# Designing a minibinder against a bacterial major exported protein

The target is the bacterial major exported protein: MPVYVKYGKIVGNVTETNHKDWVEVSSFQWGVGRGIGSPVGKSANREASAPSVSEIVVSKEMDKSSFAWLQEALTGKGVECTIHFCSTDGKNLRMYAEYKLTNCMVSGYSLSSGGDRPTESLSINFTKIEYAFKEYGQDNSVTDSPRVSYDLATAAAA

The starting minibinder is: DEEDERLKEALQDPERLAMFKRFLRLFIRVFGDEEDEEEMEELENMSKDELLRVYRRLRREYLRRN

Predicted complex (target, then binder):
């Protein structure tokens, strides 16, 4: 189940027809959380804090694209990032989830050398995240979920 | 030119400089030849300009392999 990343102008090594030159990652982590308090007593009302949206963290093996990723981590400016989750239906590779990130910067870059090849962990900061899900029917029909978006800049701009 | 100056400025941060050197060592260990391995032993004593020259050389040589 491959996960592909297109980050600005970085050229990766993916050869899959619809993702040529994208970067393949081996892990993806993102989350949203908030605190929910239950007041003591008989109230049905709960208190919730404002949402906390994490940066996206991906892992990949060191390869030729690593030069570009390091440069982004050291000197990069805002770019777009698209992340595709793909899976096979036994014959065809299909994208089933898309994340689009606006005004991205690589906020973290770390290397680990515990295996045959060094592994890189990349933290991606963004000001806006959009997410959509696709579901495929047996007749090749496609059902898109509503797009979900969250704009961190408008929350900061007040 | 402008990218080199930005990179050089970023390397004034000791943590970023340490990460840059670690990247070069690991890249050479995985992809380098004997000449690169010999150069790796000198990395701790290199100036930022020398480190950038190593970085650009490796990028040029290994991004366009075959």

Every complex here is a computer model, and every binding outcome is a prediction rather than a measurement.

1. With the starting design as the baseline, binder Arg16 to Tyr and Phe20 to His together rank lower. Arg16 had touched the target's Leu74 and hydrogen-bonded to its backbone, while Phe20 lay against target Leu70 and Leu74. The mutant cannot be placed reliably on the target, so its contacts are unknown, and neither mutation can be blamed alone.

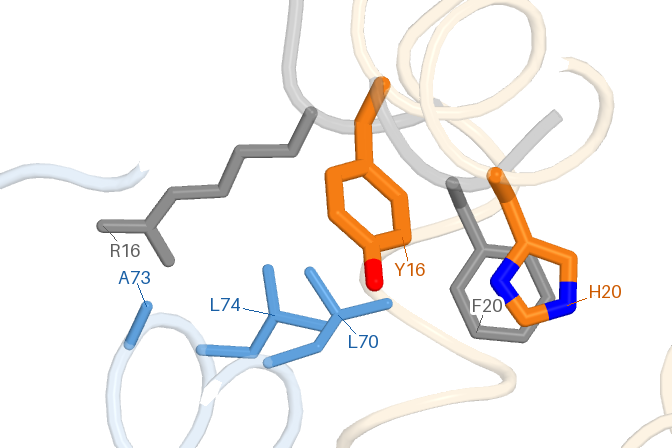
Arg16 to Tyr and Phe20 to His near target Leu70, Ala73 and Leu74, with old side chains in gray, new ones in orange and the target in blue. Dashes in these pictures mark polar contacts in a single prediction; the text goes by what most predictions agree on, which may be fewer bonds.

2. Ala10 to Leu, in the binder's first helix, sends computed binding down. Alanine touches the target's Leu74. Leucine also reaches target Thr75, and binder Tyr62 picks up target Lys64. The extra contacts don't explain the drop, though leucine may be too bulky to sit comfortably here.

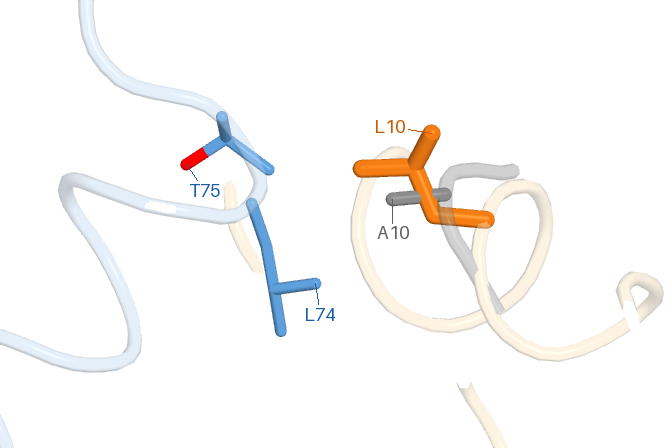
Ala10 to Leu beside target Leu74 and Thr75.

3. Ala10 to Val leaves the ranking about where it was. Like alanine, valine rests on the target's Leu74, and binder Tyr62 again meets target Lys64. A small hydrophobic side chain seems to be enough, so the baseline keeps its alanine.

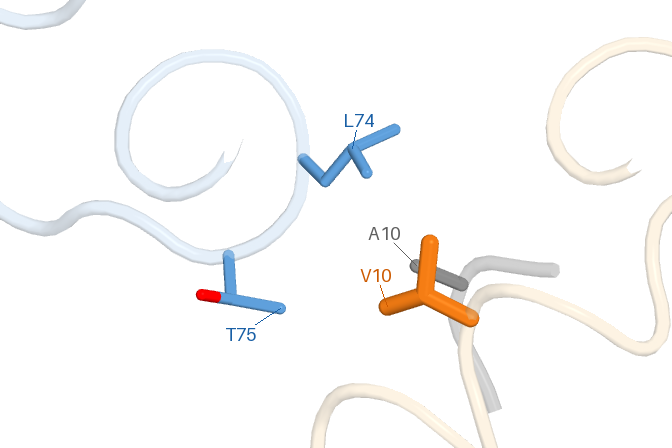
Ala10 to Val beside target Leu74 and Thr75.

4. Ala10 to Tyr comes out behind in the prediction. Where alanine sat against the target's Leu74, there are no dependable contacts to compare, because the modeled complex is uncertain. Together with the leucine and valine results, this suggests that the position has little room to spare.

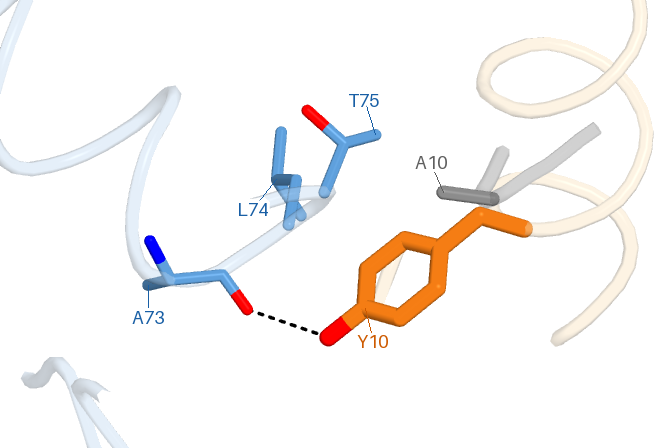
Ala10 to Tyr near target Ala73, Leu74 and Thr75.

5. With Val30 to Trp, in the binder's second helix, predicted affinity rises. Valine reaches only the target's Pro118, whereas tryptophan spreads over Asp116, Arg117 and Pro118 in the same loop. Its broad, flat ring suits proline and the nonpolar stretch of an arginine, and probably covers surface that valine left exposed. This mutant becomes the baseline.

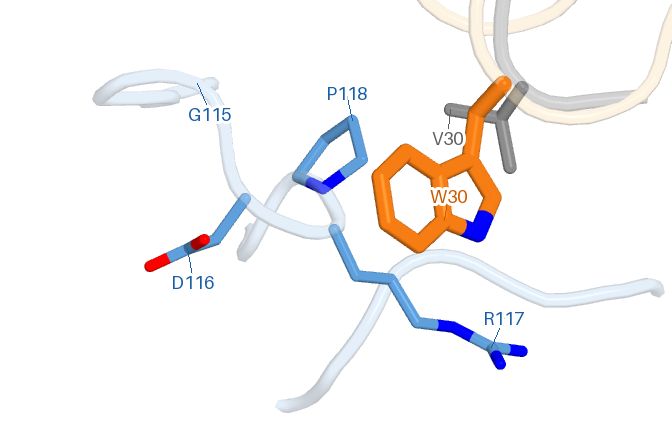
Val30 to Trp at the target loop of Gly115, Asp116, Arg117 and Pro118.

6. Phe27 to Met, also in the second helix, makes little difference to computed binding. Both side chains press against the target's Met62 and Phe67, and binder Leu26 now touches that methionine too. A flexible hydrophobic chain can apparently stand in for the ring, but Phe27 stays.

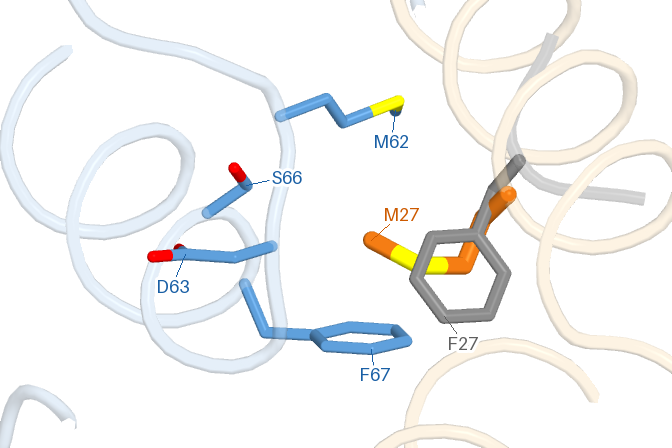
Phe27 to Met near target Met62, Asp63, Ser66 and Phe67.

7. The Phe23 to Gln mutant ranks lower. Phenylalanine sits amid the target's Met62, Ser66, Phe67, Leu70, Tyr109 and Leu111. Glutamine hydrogen-bonds to Tyr109 but lets go of Met62, Ser66 and Phe67. Binder Met19 and Phe27 gain contacts, while binder Phe31 loses target Arg117. The new bond probably cannot repay the loss of a well-fitted ring in such hydrophobic surroundings.

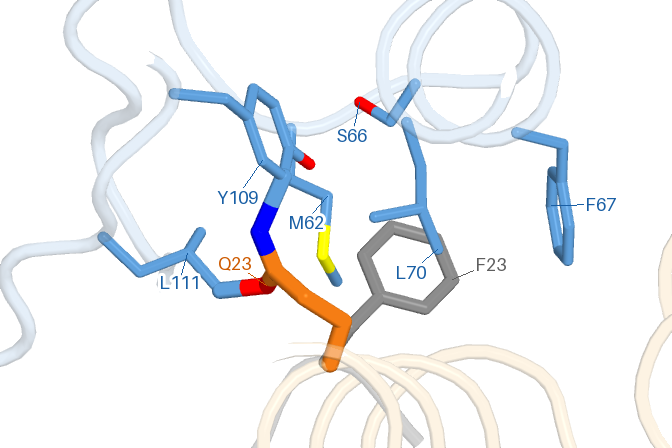
Phe23 to Gln among target Met62, Ser66, Phe67, Leu70, Tyr109 and Leu111.

8. Predicted affinity holds roughly steady with Leu26 to His. One helical turn from binder Phe23, histidine keeps leucine's contacts with the target's Leu111 and Pro118, and binder Arg16 regains its hydrogen bond to the backbone of target Leu74. A polar ring seems acceptable here, though the baseline retains leucine.

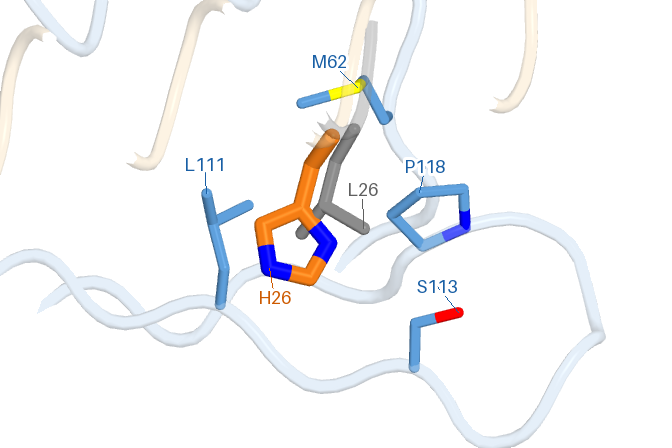
Leu26 to His near target Met62, Leu111, Ser113 and Pro118.

9. Arg59 to Glu, in the binder's fourth helix, ranks far higher. Arginine lay against the target's Phe67 and hydrogen-bonded to target Gln71. Glutamate keeps the Phe67 contact, and binder Arg56 takes over the bond to Gln71. That handover hardly explains so large a gain. One possibility is that a negative charge eases repulsion in this arginine-rich helix and helps position Arg56. Glu59 joins Trp30 in the baseline.

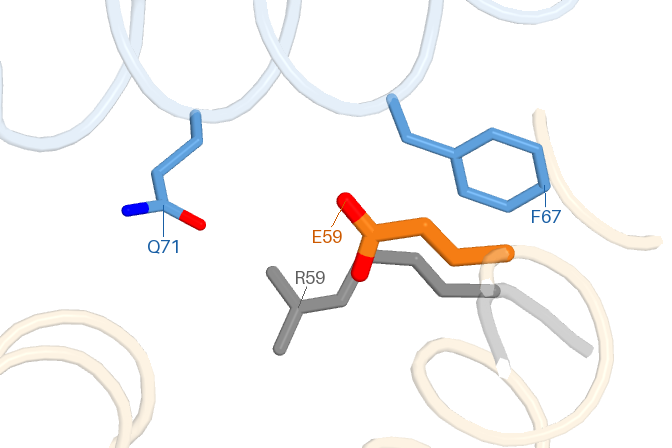
Arg59 to Glu beside target Phe67 and Gln71.

10. Computed binding goes down when Glu9 to Ala is paired with Glu59 to Tyr. Position 9, in the first helix, has no lasting contact with the target either way, and Tyr59 touches target Phe67 just as glutamate did. The contacts leave the result unexplained. Each mutation removes a negative charge, and either could be responsible.

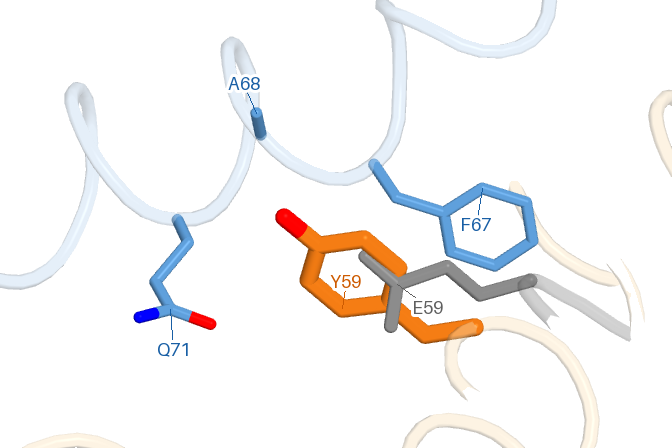
Glu59 to Tyr near target Phe67, Ala68 and Gln71.

11. Leu63 to Phe, near the end of the fourth helix, comes out about even in the prediction. Both residues lean on the target's Lys64, whose long side chain offers some nonpolar surface. The ring finds no new partner and is not carried forward.

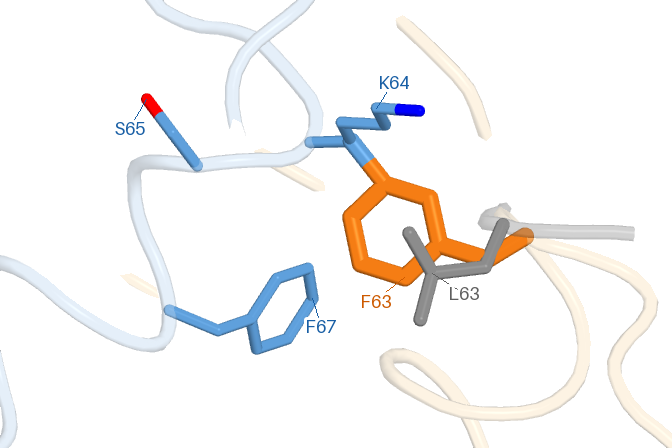
Leu63 to Phe near target Lys64, Ser65 and Phe67.

12. Leu63 to Tyr also ranks about level with the baseline. Tyrosine keeps the contact with the target's Lys64 and adds a hydrogen bond to its backbone. Such a bond may merely replace one to water, which could be why it brings no clear gain. Leucine stays.

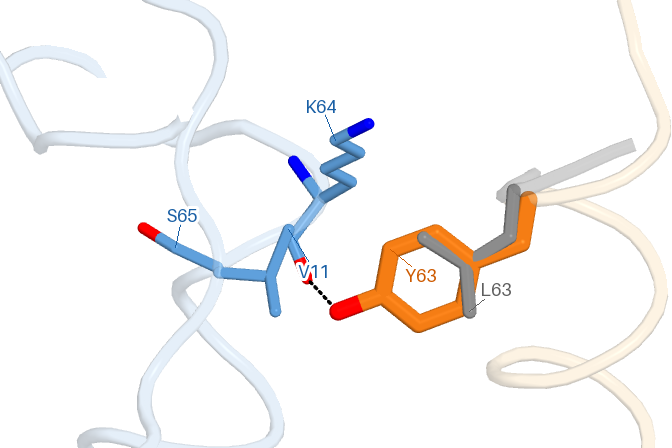
Leu63 to Tyr near target Val11, Lys64 and Ser65.

13. Predicted affinity falls with Phe20 to Asn. From the second helix, phenylalanine covers the target's Leu70 and Leu74, which the short, polar asparagine only grazes. Binder Leu7 also loses target Gln71, although binder Arg6 and Arg16 gain contacts with target Lys77 and Leu74, respectively. The leucine pair appears to need a sizable hydrophobic partner.

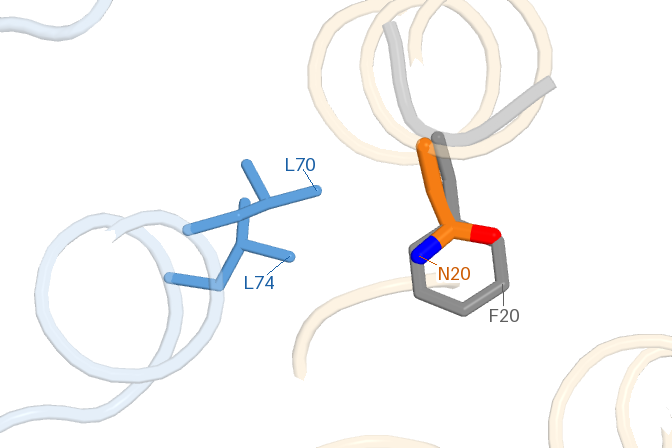
Phe20 to Asn facing target Leu70 and Leu74.

14. Asn66 to Gln, at the binder's C-terminus, hardly moves computed binding. Either amide just brushes the target's Lys64, so the extra length changes little at the interface. The baseline keeps asparagine.

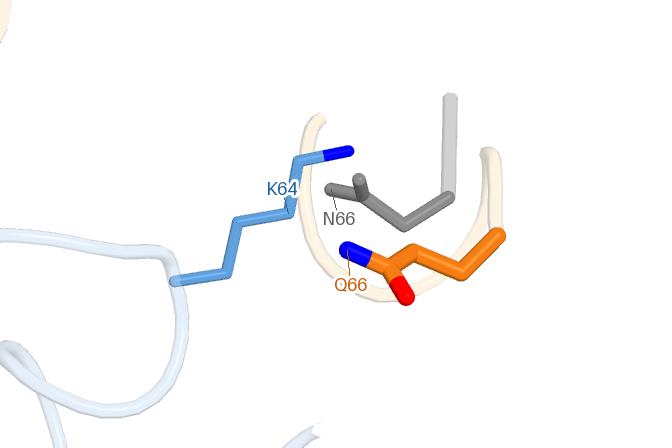
Asn66 to Gln near target Lys64.

15. Arg56 to Thr, in the fourth helix, comes out behind in the prediction. Arginine has supplied a hydrogen bond to the target's Gln71 since Glu59 arrived. Threonine is much shorter and makes no consistent contact with the target. Losing that bond is the likely cause, though threonine is also less suited to helices.

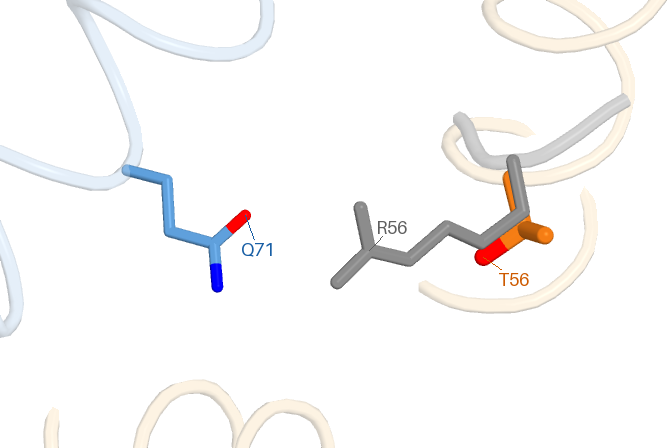
Arg56 to Thr near target Gln71.

16. The ranking is essentially unchanged by Lys8 to Val. This position in the first helix has no persistent contact with the target before or after, which probably explains why trading a charge for a hydrophobic group matters so little. Lysine remains.

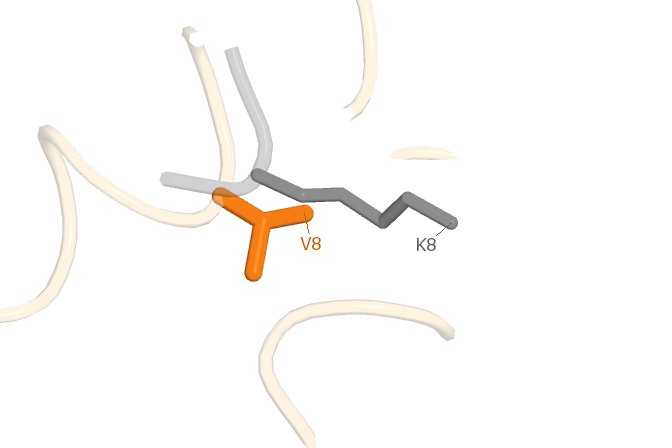
Lys8 to Val, with no target residue close enough to be drawn.

17. Phe23 to Trp with Leu26 to Asn sends computed binding sharply down. Tryptophan keeps the target's Met62, Ser66, Phe67 and Leu70 and hydrogen-bonds to target Tyr109, but loses target Leu111. Asn26 still touches Leu111, while binder Arg22 loses its hydrogen bond to that residue's backbone. Binder Arg16 and Tyr62 gain contacts elsewhere. A larger ring and a smaller, polar neighbor may disturb the fit along the target's strand, but their effects cannot be separated.

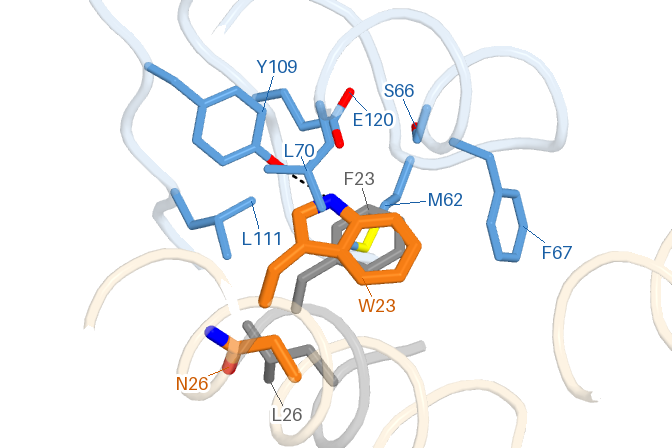
Phe23 to Trp and Leu26 to Asn among target Met62, Ser66, Phe67, Leu70, Tyr109, Leu111 and Glu120.

18. Tyr55 to Phe and Tyr62 to Ala, both in the fourth helix, together rank higher. Phe55 stays against the target's Phe67 but lacks tyrosine's hydrogen bond to its backbone. Ala62 still touches target Lys64, and binder Asn66 now settles against that lysine too. Trimming the side chains may let the helix sit more snugly, although neither mutation can be credited alone. Both enter the baseline.

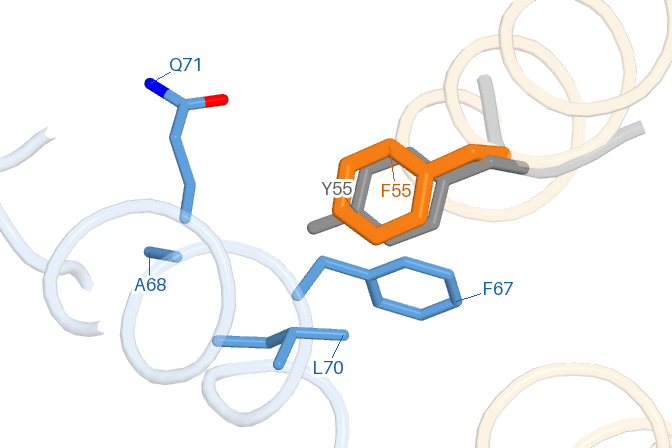
Tyr55 to Phe near target Phe67, Ala68, Leu70 and Gln71.

19. Leu63 to Phe, retried on the updated baseline, leaves predicted affinity about the same. This time the ring reaches the target's Val11 as well as Lys64, which leucine already touches. The added contact makes no evident difference, and leucine is kept.

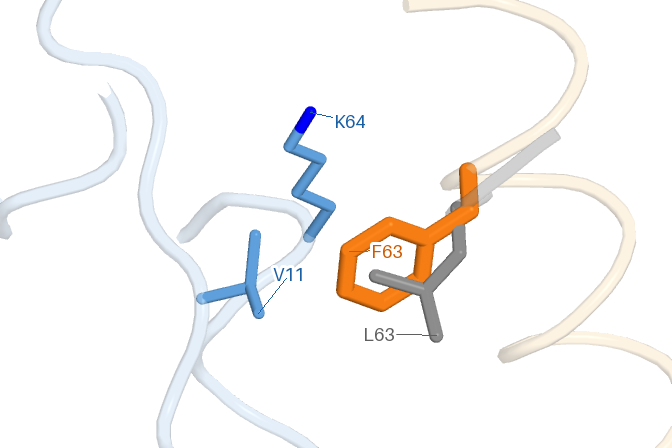
Leu63 to Phe beside target Val11 and Lys64.

The best design overall is mutant 18, which carries Val30 to Trp, Tyr55 to Phe, Arg59 to Glu and Tyr62 to Ala. It ranks far higher than the starting design, and its interface is modeled with confidence.

Its sequence is: DEEDERLKEALQDPERLAMFKRFLRLFIRWFGDEEDEEEMEELENMSKDELLRVFRRLEREALRRN

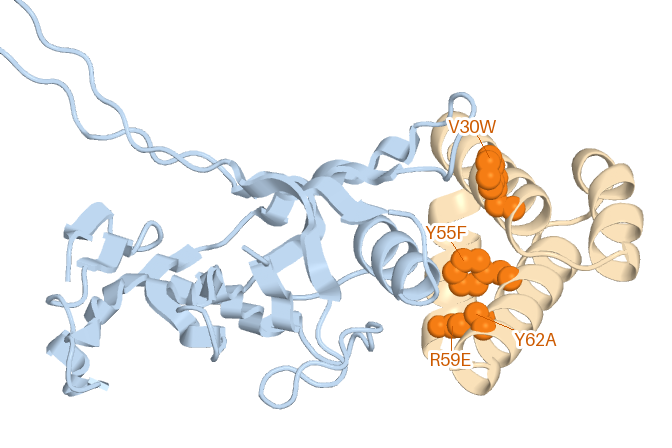
The whole final complex, with the target in pale blue, the binder in pale orange and the side chains that differ from the start as orange spheres.

The predictions favor a binder that covers the target's hydrophobic patch of Met62, Phe67, Leu70, Leu74, Tyr109 and Leu111. The binder's second helix does much of this, with Phe23 at the center, Phe20 over the target's Leu70 and Leu74, and phenylalanine or methionine at position 27. Leucine or histidine serves at position 26, and a broad tryptophan at position 30 is preferred over valine against the target's Pro118 loop.

On the fourth helix, the predictions favor Glu59 beside the target's Phe67, with the long Arg56 donating a hydrogen bond to target Gln71. Binder Phe55 and Ala62 are favored as a pair. On the first helix, position 10 is best kept small, as alanine or valine. Binder positions 8, 63 and 66 appear indifferent to the substitutions tried.

The choices to avoid, by these predictions, are polar side chains at binder positions 20 and 23, bulk at 10, threonine at 56, a return to arginine at 59, and the combination of Trp23 with Asn26. An added hydrogen bond or contact is not enough by itself to raise computed binding, particularly when it comes at the expense of hydrophobic fit.